Interviewer: What is the target?

Designer: A pentapeptide repeat-containing protein from Microcoleaceae, possibly a single domain of it. The binder is an antibody Fv.

Interviewer: The target sequence is: MQANLTSAEMPGANLSGSNLSGAQLVRANLVGANLADANLRGANLSYADLSNANLKNADLRGANLGRCDLRKTCLNEAMLD

The starting Fv is: VH: QVQLKQSDAELVKPGASVKISCKASGYTFTESFIHWVKQKPEQGLDWIGYIYPLDDDTKYNEKFKDKVTLTADKSSSTASMHLNSLTSEDSAVYFCKRPDGFVDYWGQGTTLTVSS VL: DILMTQSHKFMSTSVGDRVSITCKASQDILKVLAWYQQKPGRSPKVLIYSATKRHTGVPDRFTGSGSGTDFTLTISNVQSEDLTDYFCQQYVKLPDTFGVGTKLELK

The two are predicted to dock like this:
């Protein structure tokens, strides 16, 4: 279950409820993306642009959020550990 | 095994320029960021900037943007940091590193001494 | 820039003791914090990432805790090889910023 989406352009994408467990999302453009309820366990989101993204209820346990753009990102109820 | 091997210590005069290299091995060079940090004795570390070797995407700490130029040579798997207009304040140990979230790989450090 | 503050530059301890080193961020950094050990003349060695996760090969006497702005590295049963420098780093937002370090020394 490990998609390689490094540097992918996905602005505004509807990824709600998706299974992105272990996905490589390094440098991904996710500006304004809907990731509500997504499974992002162990995903590598380092350097991603998540500004204005919706991560409400997302499962981020083990995810790498280093050096992301998180301006105006919703992390309400996200699982971080 | 991932390894970052840095160039040897440098002793240079004020006003000169220097290039510090960081040769990577044990992984696909274009697939990871290379970061640079500065460490002066008895002081904290300063983040200098990064380069992504695949497309030369670079970011600089504002403190260093007029001092430092970062490059990557894909054919030799070598990242380099060029420092210009050296002063005694540039005397430090400089590290390259590959952050991975699980394991940070650090070069051994390159000591730069700027002395008249 | 996010300021990382380690309030004690030096801490005295004895072999076998428990010591806690603190690090405070000037703004919320979630759990996106690393702890490093550095011996003189050597490169930093990562001990803890994501505030609480022990890096491979790091003895379990090293534990990290905290989130948000207040973080702690705890060393239980201090060994003589632990008497060296420790610093924190936030990596949530560029530029990465580091604490100035805490040196553990023999009481």
């Amino acid at each position: 279950m490990q998609a390689n989406l490094t540097s992918a352009e996905m602005p505004g994408a509807n990824l709600s409820g998706s299974n992105l467990s272990g996905a490589q999302l390094v440098r991904a453009n996710l500006v304004g993306a809907n990731l509500a309820d997504a499974n992002l366990r162990g995903a590598n989101l380092s350097y991603a642009d998540l500004s204005n993204a919706n991560l409400k209820n997302a499962d981020l346990r083990g995810a790498n959020l280093g050096r992301c753009d998180l301006r105006k990102t919703c992390l309400n109820e996200a699982m971080l550990d | 095994q991932v390894q970052l091997k840095q160039s040897d210590a440098e002793l240079v005069k004020p006003g000169a320029s220097v290039k510090i290299s960081c040769k990577a091995s044990g992984y696909t060079f274009t697939e990871s960021f290379i970061h640079w940090v500065k460490q002066k004795p008895e002081q904290g570390l300063d983040w200098i900037g990064y380069i992504y070797p695949l497309d030369d995407d670079t970011k600089y700490n504002e403190k260093f943007k007029d001092k430092v130029t970062l490059t990557a040579d894909k054919s030799s798997s070598t990242a380099s940091m060029h420092l210009n207009s050296l002063t005694s304040e540039d005397s430090a140990v400089y590290f390259c590193k590959r952050p991975d979230g699980f394991v940070d790989y650090w070069g051994q450090g390159t000591t730069l001494t700027v002395s008249s | 820039d996010i300021l990382m503050t380690q309030s004690h530059k030096f801490m005295s301890t004895s072999v076998g003791d428990r010591v806690s080193i603190t690090c405070k961020a000037s703004q919320d950094i979630l759990k996106v914090l690393a702890w490093y050990q550095q011996k003189p003349g050597r490169s930093p060695k990562v001990l803890i990432y994501s505030a609480t996760k022990r890096h491979t090969g790091v003895p379990d006497r090293f534990t990290g805790s905290g989130s948000g702005t207040d973080f702690t590295l705890t060393i239980s049963n201090v060994q003589s090889e632990d008497l060296t420098d420790y610093f924190c780093q936030q990596y949530v937002k560029l530029p990465d910023t580091f604490g100035v370090g805490t040196k553990l020394e023999l009481k």

Where does it sit?

Designer: Against target loops, around R27, Y47 and R67. Numbering is sequential along each chain; binder residues are marked heavy or light, and unmarked ones are the target's. Every structure and binding verdict here comes from computation, not experiment.

Interviewer: The starting design is our template, the best so far. Take heavy Y52F + light L94A, where the tyrosine rests on R27 and the leucine on R67. What happens to the interaction?

Designer: It is predicted to loosen greatly, with no reliable placement of the Fv. Both side chains bordering these arginines are trimmed, so either could be responsible.

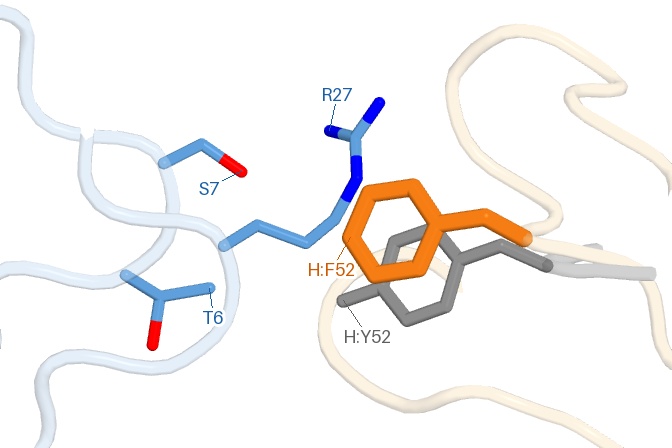
Heavy Y52F near target T6, S7 and R27, with the old side chain gray, the new one orange and target residues blue. Throughout, dashed lines are the polar contacts of just the one model drawn; only those that persist from model to model count as bonds in the text.

Interviewer: In heavy F33L + heavy D100T, the phenylalanine lies against R27 and Y47, while the aspartate has no steady contact. Does this mature affinity?

Designer: No, predicted affinity erodes sharply, and the pose is uncertain. Losing the ring or the negative charge might explain it.

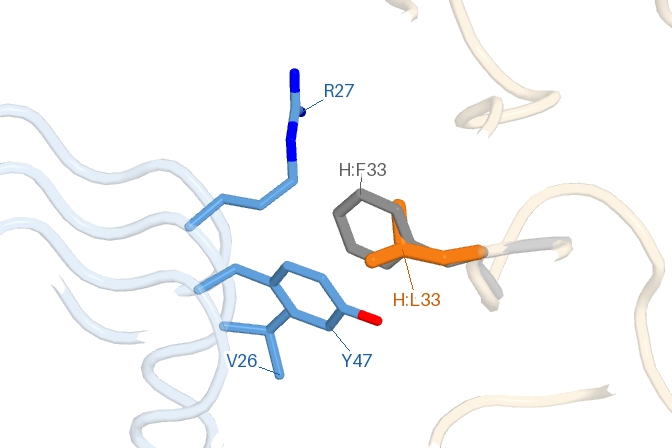
Heavy F33L, laid onto the template's pose, with target V26, R27 and Y47.

Interviewer: Should heavy H35Y + light D96E be avoided? The histidine hydrogen-bonds to Y47 and touches R67; the aspartate forms a salt bridge with R67.

Designer: Yes, modelled binding drops steeply, leaving no trustworthy pose. Both replacements are larger and may crowd closely fitted polar contacts.

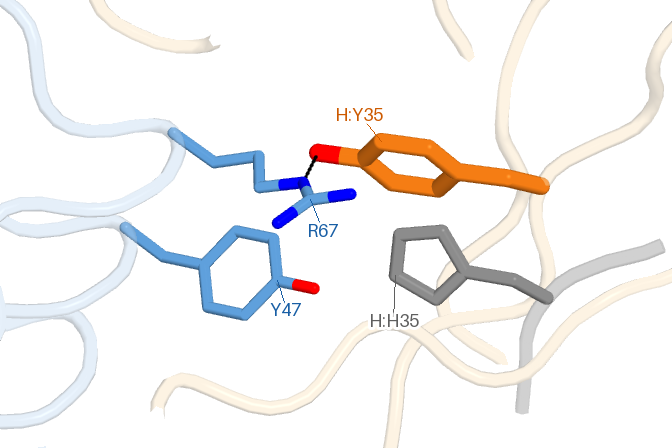
Heavy H35Y beside target Y47 and R67.

Interviewer: What does heavy F33P + heavy Y52F do? Both old rings touch R27, and heavy F33 also meets Y47.

Designer: It tightens the predicted interaction and becomes the template. Heavy P33 keeps Y47, while heavy F52 spreads across V26, R27 and Y47. The compact proline may make room for that ring, though neither substitution is tested alone.

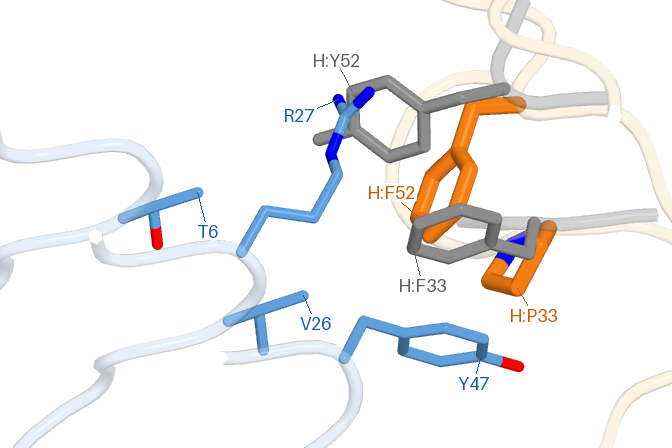
Heavy Y52F and heavy F33P with target T6, V26, R27 and Y47.

Interviewer: Is heavy F102Q + light V92F affinity-maturing? The phenylalanine has no lasting contact, and the valine makes a backbone-to-backbone hydrogen bond with R67.

Designer: Yes, predicted affinity improves, and both substitutions carry forward. Light F92 keeps that bond and reaches L70, light L30 picks up L80, and heavy Q102 makes no steady contact. Extra hydrophobic burial plausibly helps, although the glutamine could act indirectly.

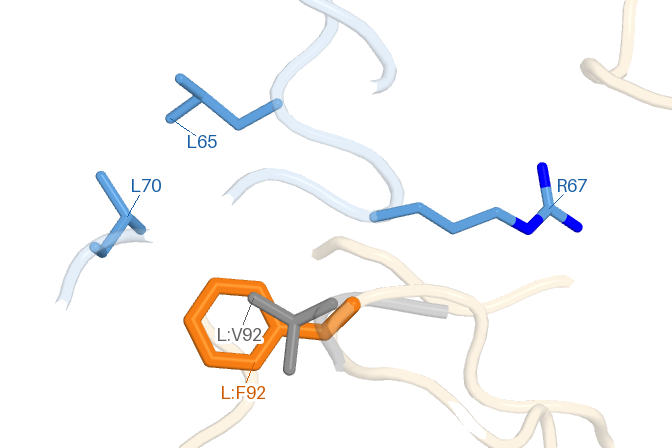
Light V92F with target L65, R67 and L70.

Interviewer: In light K93R + light L94A, the lysine has no regular partner and the leucine leans on R67. Is this one to avoid?

Designer: Yes, predicted binding falls, so the template stays. Neither new residue holds a contact, though light K31 meets D81 and light V32 meets L65. Alanine is probably too short to cover R67, which could also bear on the first step.

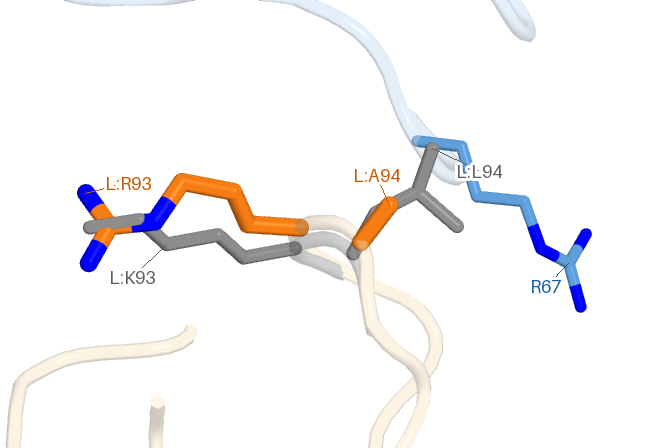
Light L94A and light K93R near target R67.

Interviewer: Heavy F52Q + light Y91W changes the ring covering V26, R27 and Y47, and the tyrosine that lies against R67 and bonds to its backbone. How does the interaction respond?

Designer: It is expected to loosen greatly, and no dependable pose emerges. Glutamine gives up a hydrophobic face, and tryptophan may be too bulky.

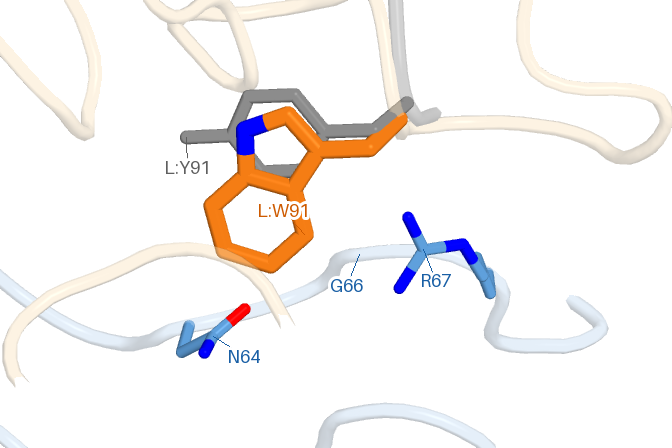
Light Y91W beside target N64, G66 and R67.

Interviewer: Would light F92L + light L94H mature affinity? The phenylalanine touches L70 and bonds to R67's backbone; the leucine contacts R67.

Designer: No, computed affinity erodes heavily. The backbone bond survives and light K31 meets D81, but light L92 misses L70, light H94 leaves R67, and light L30 loses L80. Thinner nonpolar coverage is the likely cost.

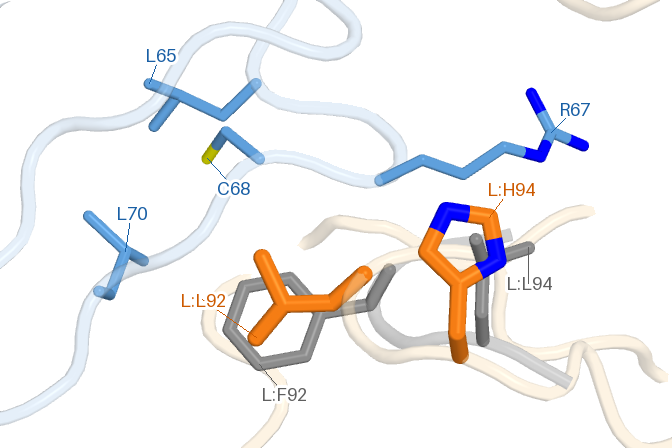
Light F92L and light L94H with target L65, R67, C68 and L70.

Interviewer: Should we avoid heavy D57Q + light L94R? The aspartate salt-bridges R27, and the leucine sits against R67.

Designer: Yes, predicted binding plunges, and the placement becomes unreliable. Removing a negative charge near one arginine and adding a positive charge near another probably both hurt.

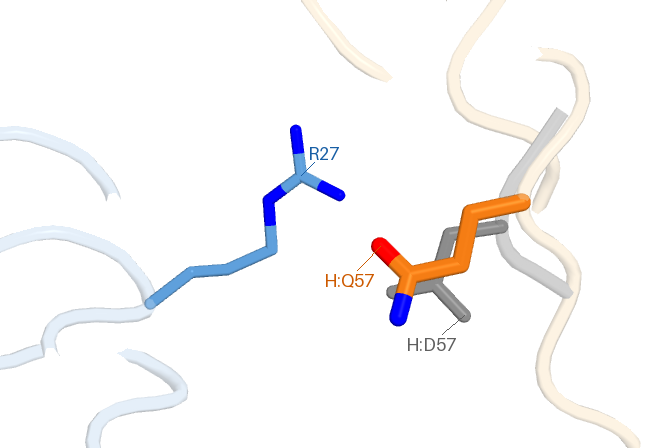
Heavy D57Q, laid onto the template's pose, with target R27.

Interviewer: What about heavy P99D + light Y91A? The proline grazes Y47 and R67, while the tyrosine holds R67 through ring and backbone.

Designer: The modelled interaction loosens greatly. Heavy D99 gains a salt bridge to R67 and a backbone hydrogen bond to Y47, and heavy G101 bonds to N64. But light A91 keeps only its backbone bond, heavy D100 loses a bridge it had formed with R67, and light L30 leaves L80. The new polar contacts apparently cannot offset those losses.

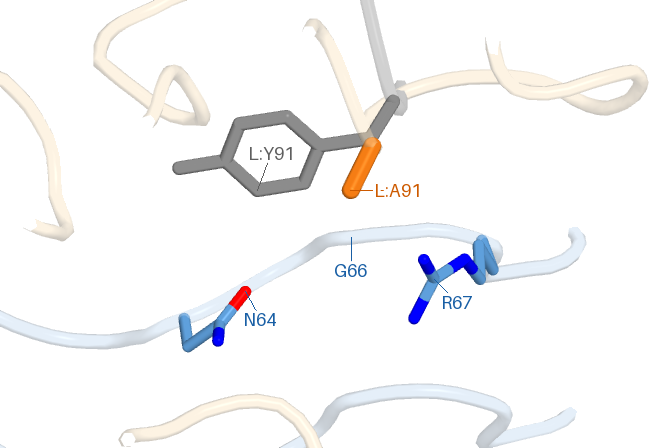
Light Y91A with target N64, G66 and R67.

Interviewer: With light V32L + light P95E, the valine only brushes G66 and the proline has no stable contact. Does affinity mature?

Designer: Yes, it is predicted to rise, giving a new template. Light L32 reaches L65, while light E95 has no steady partner. Heavy G101 hydrogen-bonds to N64 through backbone, heavy Q102 settles against N64, and heavy D104 replaces heavy D100 in bridging R67; light L30 loses L80. The longer leucine and rearranged heavy-chain contacts may both contribute.

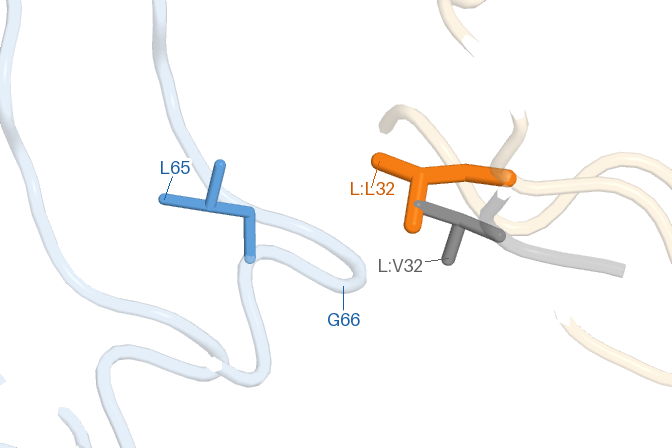
Light V32L beside target L65 and G66.

Interviewer: Is heavy F52G + heavy D55P one to avoid? The ring spans V26, R27 and Y47, and the aspartate pairs with R27.

Designer: Yes, expected binding drops sharply. Neither replacement holds the target, presumably because R27 loses both nonpolar cover and a countercharge.

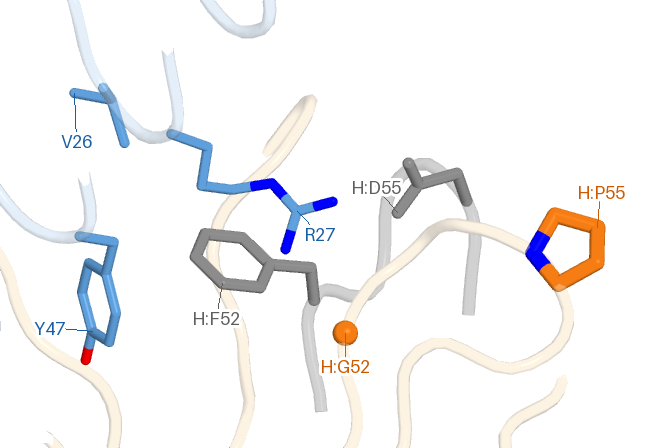
Heavy F52G and heavy D55P with target V26, R27 and Y47.

Interviewer: Heavy F52D + heavy Q102F changes that same ring, plus the glutamine against N64. What is the effect?

Designer: A far looser predicted interaction. Heavy D52 bridges R27, heavy F102 covers G62, A63 and N64, and heavy P99 meets Y47. However, heavy D57 loses R27, and light F92 and light L94 lose R67. The new aspartate may merely displace an existing partner while sacrificing the ring.

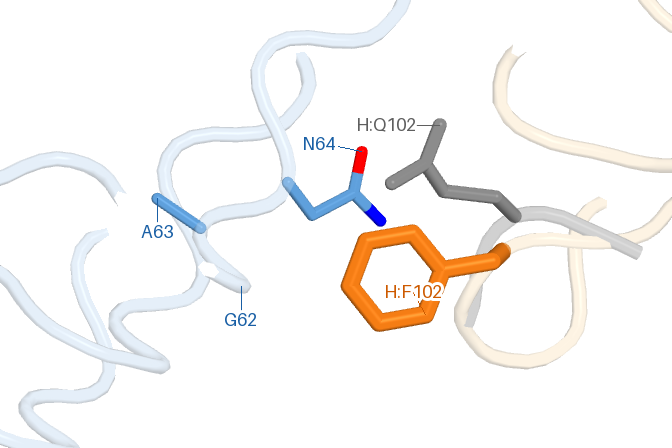
Heavy Q102F with target G62, A63 and N64.

Interviewer: Does heavy F52Y + light F92H mature affinity? The heavy ring covers V26, R27 and Y47; the light residue touches L70 and R67's backbone.

Designer: No, modelled affinity falls a long way. Heavy Y52 touches only R27, and light H92 keeps the backbone bond but loses L70. More polar rings seem to suit these patches poorly.

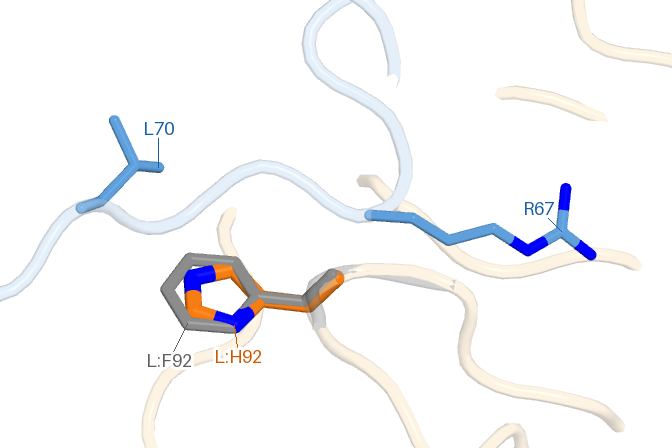
Light F92H near target R67 and L70.

Interviewer: Heavy P33F + heavy Q102F restores starting residues where proline meets Y47 and glutamine meets N64. Should it be avoided?

Designer: Yes, predicted binding drops steeply. Heavy F33 touches R27 and Y47, heavy F102 spans G62 to N64, and heavy P99 and light L32 add contacts. Yet heavy Y50 and heavy F52 both lose Y47, suggesting that the restored heavy F33 crowds its neighbours.

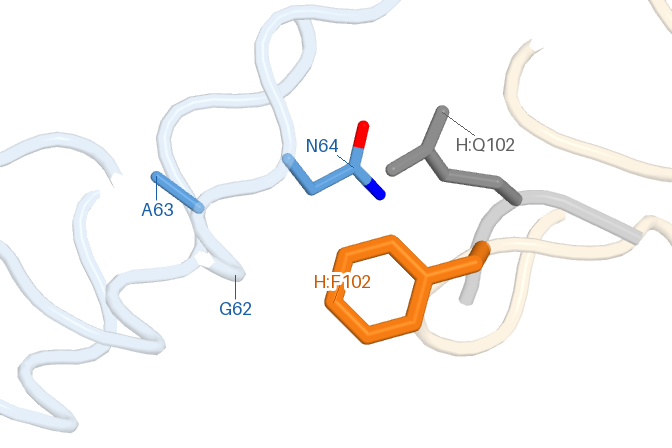
Heavy Q102F against target G62, A63 and N64.

Interviewer: What does heavy Q102Y + light K31E do? The glutamine rests on N64, and the lysine salt-bridges D81.

Designer: It greatly loosens the computed interaction. Heavy Y102 keeps N64 and hydrogen-bonds to G62's backbone, but light E31 loses D81. Charge repulsion is a plausible cause, though the tyrosine may share the blame.

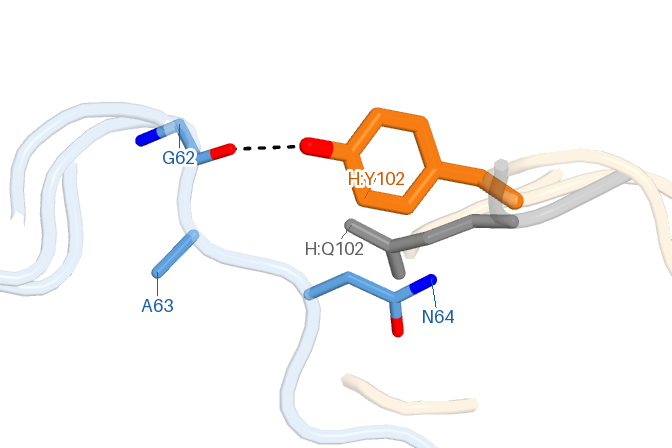
Heavy Q102Y with target G62, A63 and N64.

Interviewer: Is heavy P33T + heavy D104G affinity-maturing? The proline contacts Y47, and the aspartate bridges R67.

Designer: No, predicted affinity erodes sharply. Heavy T33 adds a hydrogen bond to Y47 and light L32 meets G66, but heavy F52 loses Y47 and the glycine cannot bridge R67. That lost countercharge may matter especially because heavy K97 places a positive charge near R67.

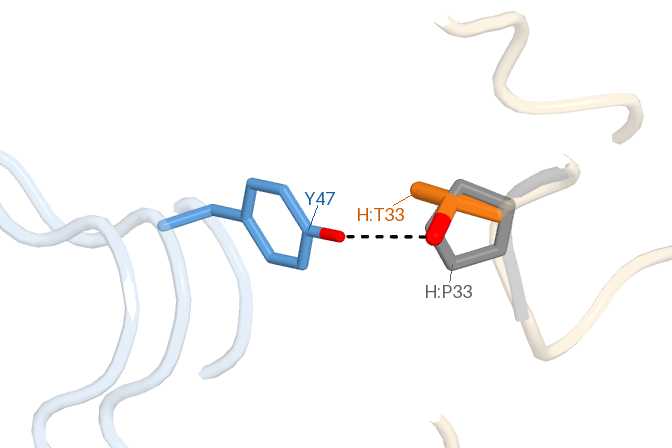
Heavy P33T beside target Y47.

Interviewer: Which design comes out best overall?

Designer: The one carrying heavy F33P + Y52F + F102Q and light V32L + V92F + P95E. It is predicted to bind far better than the start, with a confidently modelled interface.

Its sequence is: VH: QVQLKQSDAELVKPGASVKISCKASGYTFTESPIHWVKQKPEQGLDWIGYIFPLDDDTKYNEKFKDKVTLTADKSSSTASMHLNSLTSEDSAVYFCKRPDGQVDYWGQGTTLTVSS VL: DILMTQSHKFMSTSVGDRVSITCKASQDILKLLAWYQQKPGRSPKVLIYSATKRHTGVPDRFTGSGSGTDFTLTISNVQSEDLTDYFCQQYFKLEDTFGVGTKLELK

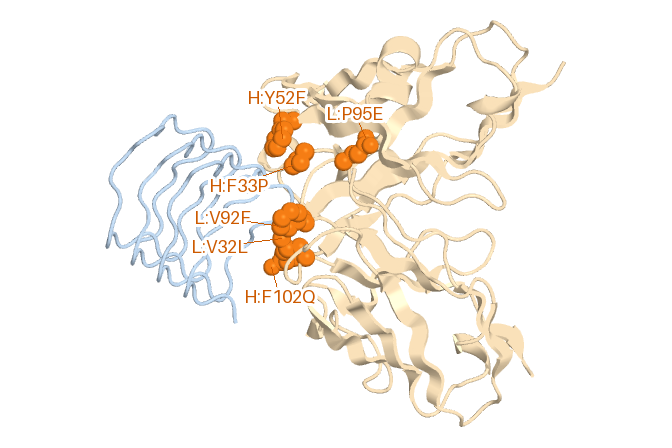
The final complex, with the target pale blue, the binder pale orange and side chains that differ from the start as orange spheres.

Interviewer: What does this target want from a binder?

Designer: The predictions favor arginines met by both countercharge and nonpolar cover. For R27, that means heavy D55, D57 and F52. For R67, it means heavy D104 and light D96, the side chains of light Y91 and L94, and backbone bonds from light 91 and 92.

Y47 suits a compact heavy P33 that leaves room for heavy Y50 and F52, with heavy H35 supplying a hydrogen bond. Hydrophobic light L32 and F92 reach L65 and L70, positive light K31 meets D81, and heavy G101 and Q102 engage N64.

Since every step pairs substitutions, individual preferences remain inferences. Still, the predictions argue against stripping those charges, shrinking the nonpolar side chains around R67, making heavy 52 or light 92 more polar, returning an aromatic to heavy 102, or trading established packing for a new polar bond.